# Designing a minibinder for a plant UDP-glycosyltransferase

A lone tryptophan sits in a strand of the target site, among mostly nonpolar residues and a few basic ones. The target is a UDP-glycosyltransferase domain-containing protein from flowering plants (Mesangiospermae), possibly just one domain of it. Structures and binding effects here are computed, not measured, and may be mistaken.

Target sequence: MGNMKCTRPKIILVPYPAQGHVTPMLKLAAAFNNRGFDTIMITPEYIHHQIVSYIEPKDQILCMPIPDGLDKDTPRDFFAIEMAMEKNMPVHLEGMVHKLDEDGEVVCVVVDLLASWAIEVANRCRVPVAGFWPAMLATYQMIAAIPDMVRTGLISDTG

Starting binder, 65 residues: NSDAKPFKLFFDGADADNDEAIDAFLELLALEQSDDDMSEEEREEKQQAIMERLAKIARDEIESQ

Each variant makes two replacements in the parent sequence, the best binder up to that point.

## The binder's strand and neighbouring helix

The starting binder has no reliable placement on the target, and so no contacts to preserve. What follows from Gly13→Thr in its strand and Ala16→Val in the next loop?

Prediction: The modelled interface improves, and this variant becomes the parent sequence. Thr13 hydrogen-bonds to the backbone of target Pro134, while Val16 rests against target Lys27, Leu28 and Phe132. Both are β-branched residues that favour extended backbones, and either may help settle the binder.

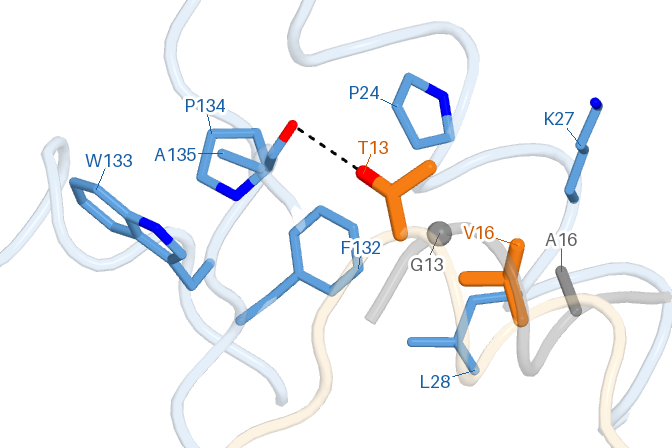
Gly13→Thr and Ala16→Val near target Lys27, Leu28, Phe132 and Pro134, with old side chains gray, new ones orange and target residues blue. The close-ups each come from a single predicted structure, whose polar contacts are dashed; some don't hold up in repeat predictions, and the text doesn't count them.

Val16 now has those three partners, and binder Asp23 forms a salt bridge with target Arg35. How do Val16→Ile and Asp23→Tyr fare?

Prediction: Predicted affinity falls sharply. The binder no longer has a dependable position. Losing the charge pair is a plausible cause, though the larger isoleucine may contribute.

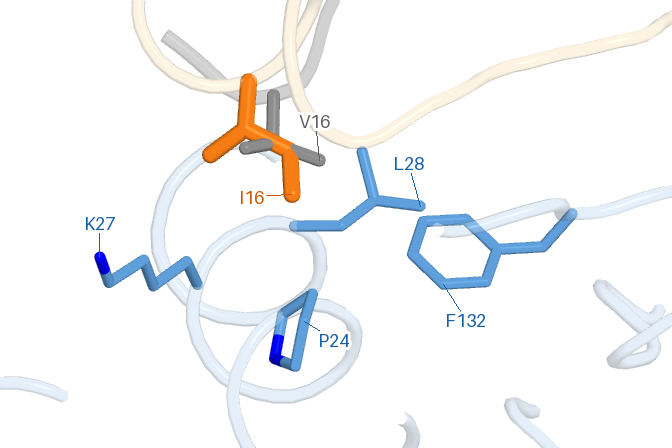
Val16→Ile beside target Pro24, Lys27, Leu28 and Phe132.

Binder Asp19 also pairs with target Arg35, and Gln65 touches target Met136. What about Asp19→Trp with Gln65→Asn?

Prediction: This is a large predicted loss, leaving the binder's placement uncertain. Tryptophan can lie against an arginine but cannot balance its charge, which may matter more than shortening the terminal residue.

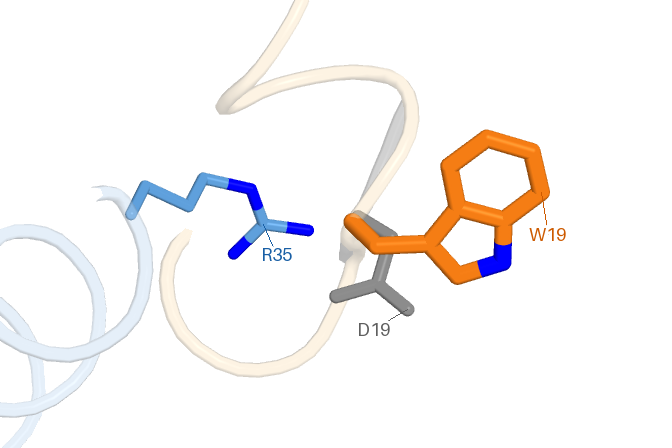
Asp19→Trp beside target Arg35.

Binder Phe11 contacts target Leu28, Phe32 and Phe132, and its backbone pairs with target Gly131 and Trp133. Leu26 meets target Phe32, Arg35 and Phe37. What do Phe11→Ser and Leu26→Thr do?

Prediction: The modelled interface deteriorates severely, and no trustworthy arrangement remains. Two small polar side chains probably cannot cover the nonpolar surface their predecessors buried.

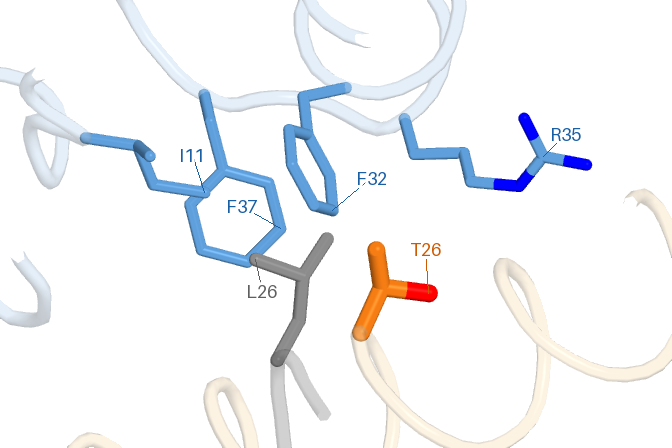
Leu26→Thr among target Ile11, Phe32, Arg35 and Phe37.

Binder Asp12 touches target Met136 and Leu137, hydrogen-bonding to the latter's backbone, and Gln33 touches target Val107. What comes of Asp12→Phe and Gln33→Asn?

Prediction: A large predicted gain makes this the parent sequence. The binder shifts, and Phe12 takes over much of Phe11's role, contacting target Leu28 and Phe132 and pairing with the backbone of target Gly131 and Trp133. Asn33 adds a hydrogen bond to target Val107's backbone. Binder Phe7 reaches target Asn123, and Leu9 reaches target Ile119 and Val129, although binder residues 9 and 10 give up some earlier contacts. The strand appears to slide by one residue into a better fit, but neither replacement can claim sole credit.

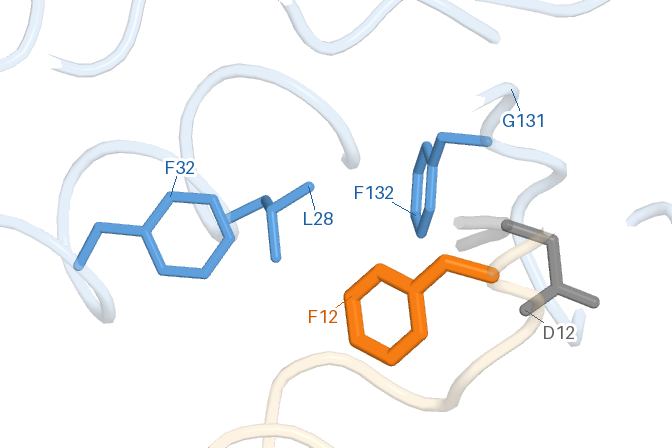
Asp12→Phe near target Leu28, Phe32, Gly131 and Phe132, with the old binder laid onto the new pose.

Binder Phe10 now makes backbone hydrogen bonds with target Val129 and Gly131 and lies against target Ala130. Ala14 pairs with the backbone of target Ala135. How does the strand respond to Phe10→Tyr and Ala14→Gly?

Prediction: The pair is predicted to be harmful. Tyr10 loses the bond to Val129, and Gly14 only grazes target Trp133 and Ala135. Binder Thr13 gains a hydrogen bond to Trp133, but Ile62 leaves target Ala138. The pairing seems to fray at both ends, perhaps helped by glycine's flexibility.

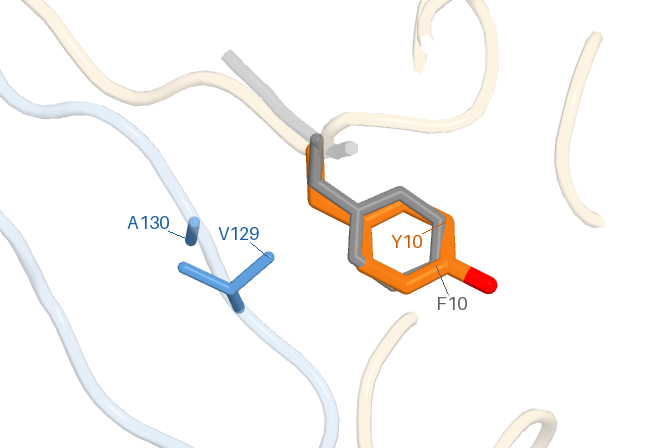
Phe10→Tyr beside target Val129 and Ala130.

## The helices and flanking loops

In this parent sequence, Asp19 still pairs with target Arg35, and Glu63 touches target Tyr140. What happens with Asp19→Trp and Glu63→Met?

Prediction: Predicted affinity falls. Met63 keeps the tyrosine contact, whereas Trp19 hardly reaches the arginine. Both variants containing Trp19 do worse, which suggests that the acid is useful here.

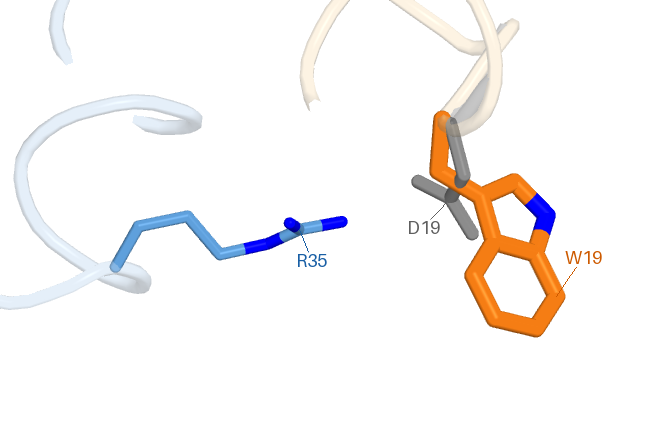
Asp19→Trp next to target Arg35.

Binder Leu29 sits against target Cys108, while Ala58 just brushes target Ile143. Where do Leu29→Gln and Ala58→Phe lead?

Prediction: They are predicted to be very harmful, and the binder loses its defined position. Glutamine puts a polar amide into nonpolar surroundings, and phenylalanine may be too bulky for the alanine's space.

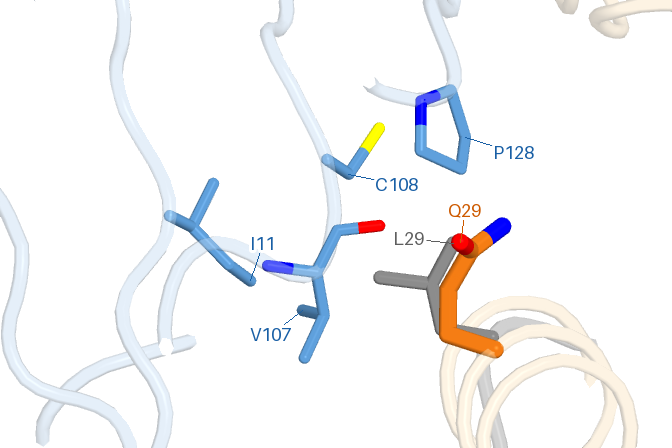
Leu29→Gln among target Ile11, Val107, Cys108 and Pro128.

Binder Phe7 spans target Ile119, Asn123 and Val129, and Phe10 pairs with the target strand beside Ala130. What is the effect of Phe7→Met and Phe10→Ser?

Prediction: The result is a predicted loss. Ser10 keeps the same partners and backbone bonds, but Met7 trades its three partners for target Pro128, which binder Glu32 stops touching. Less nonpolar surface is probably buried, though the contacts do not show which replacement costs more.

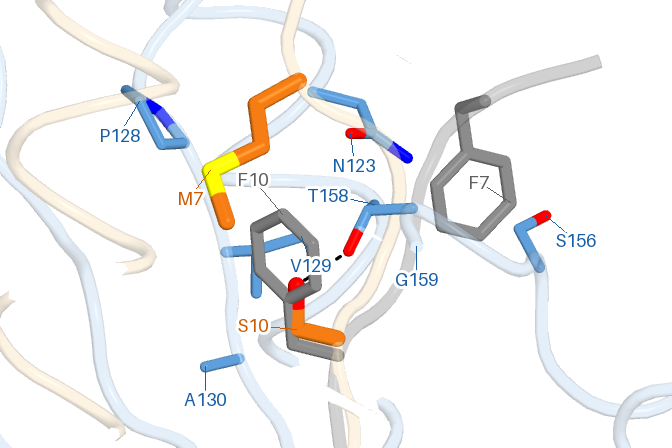
Phe7→Met and Phe10→Ser near target Asn123, Pro128, Val129 and Ala130.

Binder Val16 touches target Lys27 and Leu28, and Asp23 retains its salt bridge to target Arg35. What do Val16→Leu and Asp23→Trp bring?

Prediction: Predicted affinity drops steeply. Leu16 keeps both partners, but Trp23 merely rests against the arginine. The binder shifts, pulling Phe7 off target Asn123 and Leu9 off target Ile119 and Val129. Again the lost charge pair is suspect, although again position 16 changes too.

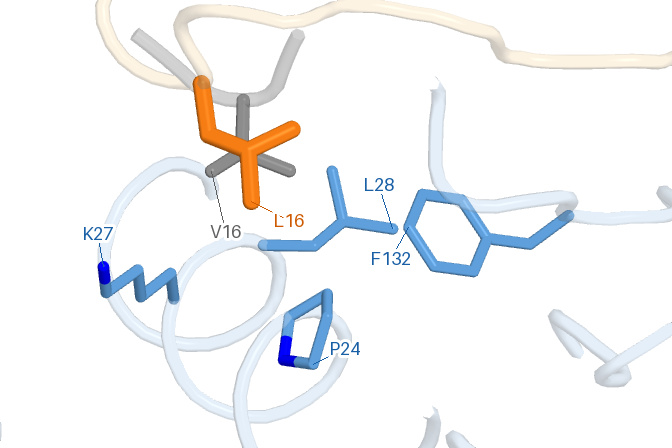
Val16→Leu beside target Pro24, Lys27, Leu28 and Phe132.

## The strand and the chain's two ends

Binder Phe11 now faces target Leu113 and Ile146, and Thr13 contacts target Ala135 and Ile143. How do Phe11→Leu and Thr13→Ser compare?

Prediction: The modelled interface deteriorates. The binder moves, leaving both new residues with only glancing contacts. Its Ala14 loses the backbone bond to target Ala135, and Ile62 leaves target Ala138 and Ile143. Threonine's methyl group may have helped seat this end of the strand.

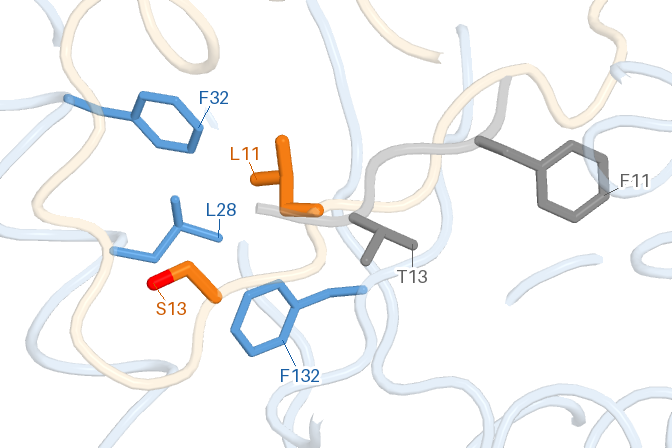
Phe11→Leu and Thr13→Ser with target Leu28, Phe32 and Phe132, the old binder laid onto the new pose.

Binder Phe7 lies across target Ile119, Asn123 and Val129, while Gln65 skims target Ala135 and Met136. What follows from Phe7→Trp and Gln65→Phe?

Prediction: Together they are predicted to be harmful. Trp7 hydrogen-bonds to Asn123 and keeps Val129, and Phe65 makes fuller contact with Ala135 and Met136. However, Trp7 loses Ile119, and binder Ile22 loses target Ala31. Larger rings at the ends may unsettle the fit elsewhere.

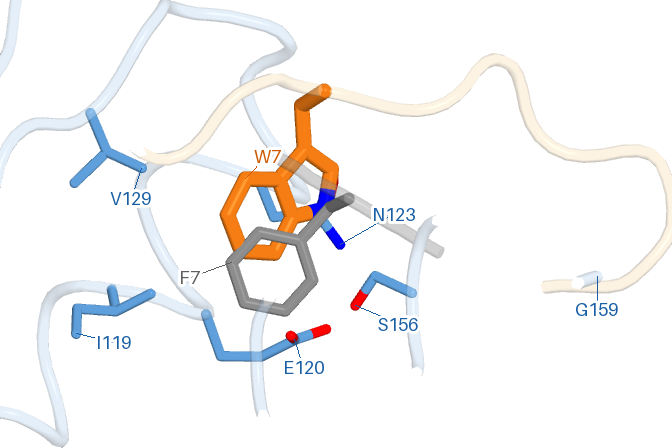
Phe7→Trp near target Ile119, Glu120, Asn123 and Val129.

Starting from the same Phe7 contacts, and with Glu63 against target Tyr140, what do Phe7→Ile and Glu63→Arg do?

Prediction: The pair is predicted to be harmless, with no clear gain, so the parent sequence stays. Ile7 moves to target Arg126, and Arg63 finds no lasting partner. The contacts do not explain this tolerance, but neither original side chain seems indispensable.

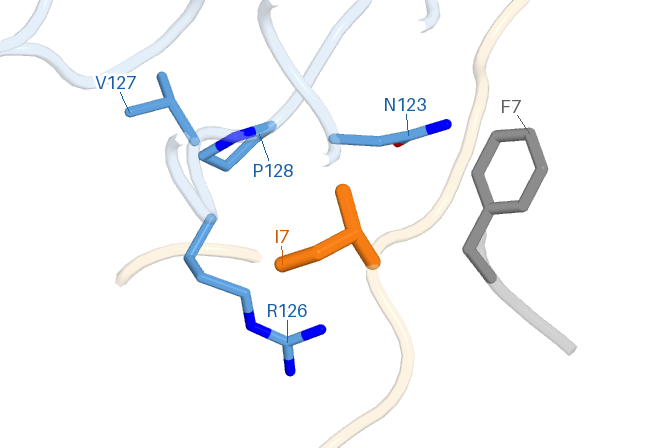
Phe7→Ile near target Asn123, Arg126, Val127 and Pro128, with the old binder laid onto the new pose.

## The nonpolar faces of the helices and strand

Binder Phe25 contacts target Phe32, Val110 and Ala130, while Leu26 contacts target Phe32, Arg35 and Phe37. What if they trade places, as Phe25→Leu and Leu26→Phe?

Prediction: The predicted loss is large, with no convincing placement left. Composition is unchanged, so shape probably matters: leucine may underfill one space while phenylalanine crowds the other.

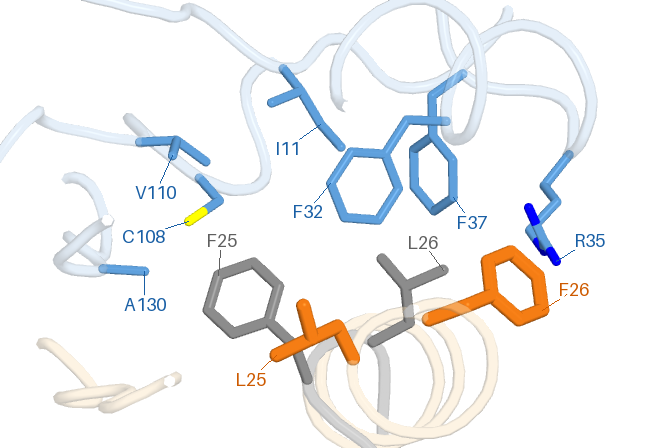
Phe25→Leu and Leu26→Phe among target Phe32, Arg35, Phe37, Val110 and Ala130.

Leu26 has those same three partners, and binder Arg59 lies against target Tyr140. How do Leu26→Met and Arg59→Tyr fare?

Prediction: The modelled interface deteriorates badly. Met26 keeps target Arg35 and Phe37 but misses Phe32, Tyr59 has no stable contact, and binder Ile22 leaves target Ala31. Every variant replacing Leu26 does far worse, hinting that its shape suits the site, although each carries a second replacement.

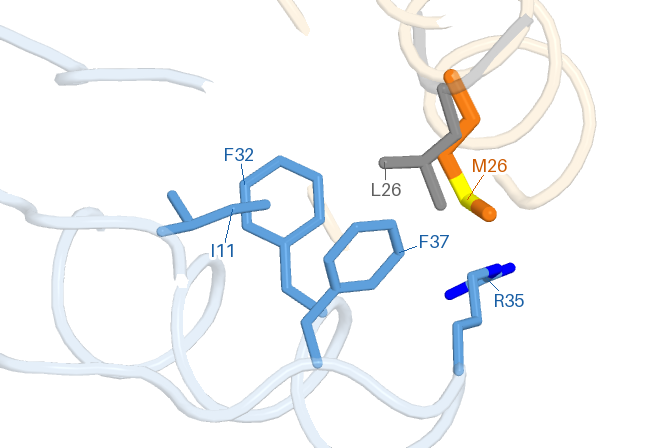
Leu26→Met among target Ile11, Phe32, Arg35 and Phe37.

Binder Phe11 touches target Leu113 and Ile146, and Ile62 touches target Ala138 and Ile143. What results from Phe11→Thr and Ile62→Leu?

Prediction: Predicted affinity rises, and this becomes the parent sequence. Thr11 lies against target Gly131, while Leu62 keeps Ile143 and exchanges Ala138 for target Thr139. Binder Phe12 gains side-chain contact with Gly131 but leaves target Leu28. Threonine suits strands and leucine suits helices, so either may help. The ring at 11 seems dispensable now that Phe12 holds its earlier place.

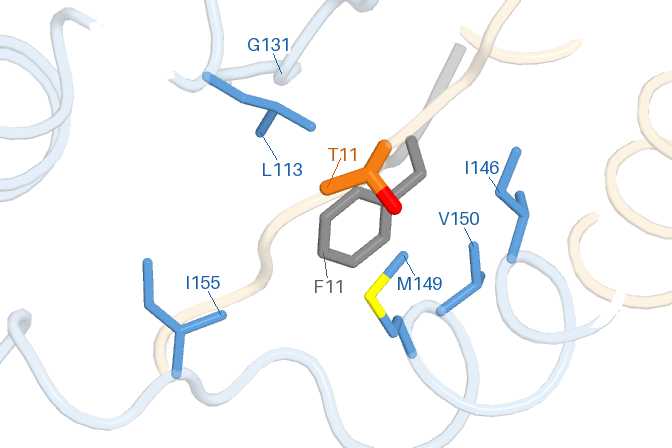
Phe11→Thr near target Leu113, Gly131, Ile146 and Val150.

Binder Leu9 nestles against target Ile119, Val129 and Ala130, and Ala14 pairs with target Ala135. What about Leu9→Tyr and Ala14→Glu?

Prediction: Predicted affinity falls a long way. The binder shifts, Tyr9 only brushes target Val129 and Tyr140, and Glu14 pairs with target Trp133 instead. Binder Thr11 and Phe12 gain contacts, but Phe10 loses its backbone bond to Val129. The larger side chains appear to push the strand out of alignment.

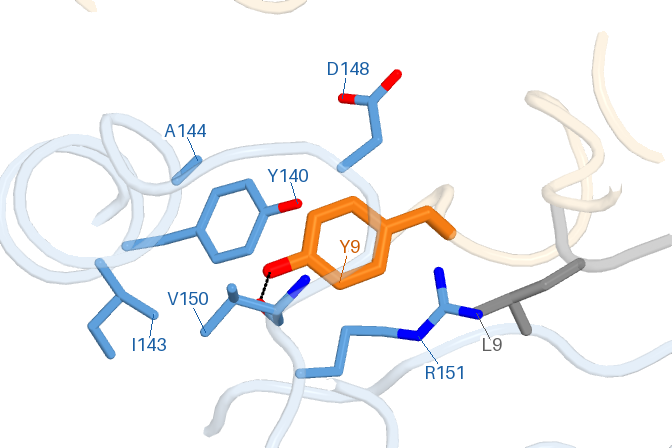
Leu9→Tyr near target Tyr140, Ile143 and Val150, with the old binder laid onto the new pose.

## What this target wants from a binder

The best design carries Phe11→Thr, Asp12→Phe, Gly13→Thr, Ala16→Val, Gln33→Asn and Ile62→Leu. It has a confidently modelled interface and far higher predicted affinity than the start.

Best sequence: NSDAKPFKLFTFTADVDNDEAIDAFLELLALENSDDDMSEEEREEKQQAIMERLAKIARDELESQ

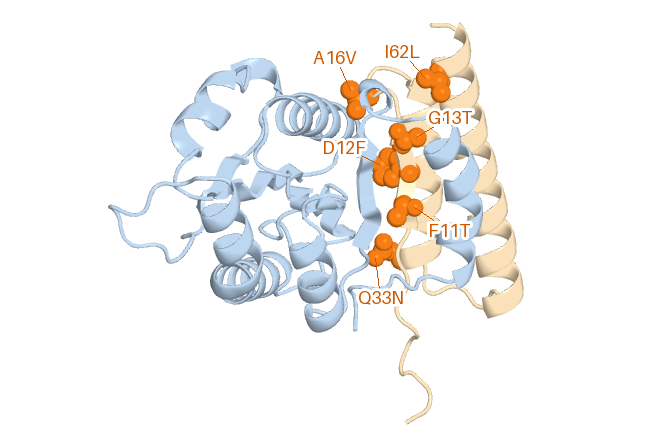
The final complex, with the target pale blue, the binder pale orange and side chains that differ from the start as orange spheres.

Because replacements come in pairs, preferences at single positions are inferences. The predictions favor a binder strand whose residues 10, 12 and 14 pair with the target backbone from Val129 to Ala135. That strand does best with Phe12 against target Phe132, compact threonines at 11 and 13 and alanine at 14, flanked by nonpolar Leu9 and Val16.

On the first helix, they favor acids at 19 and 23 for target Arg35, and closely fitting nonpolar residues at 22, 25 and 26 around target Phe32. Leu29 covers target Cys108, and Asn33 offers an amide to target Val107's backbone. On the second helix, Ala58 and Leu62 meet target Ile143, and Arg59 meets target Tyr140. Binder positions 7 and 63 allow some latitude.

The predictions argue against trading the two acids for aromatics, making Leu26 or Leu29 polar, reshuffling the helix's nonpolar face, and adding bulk that may disturb the strand pairing.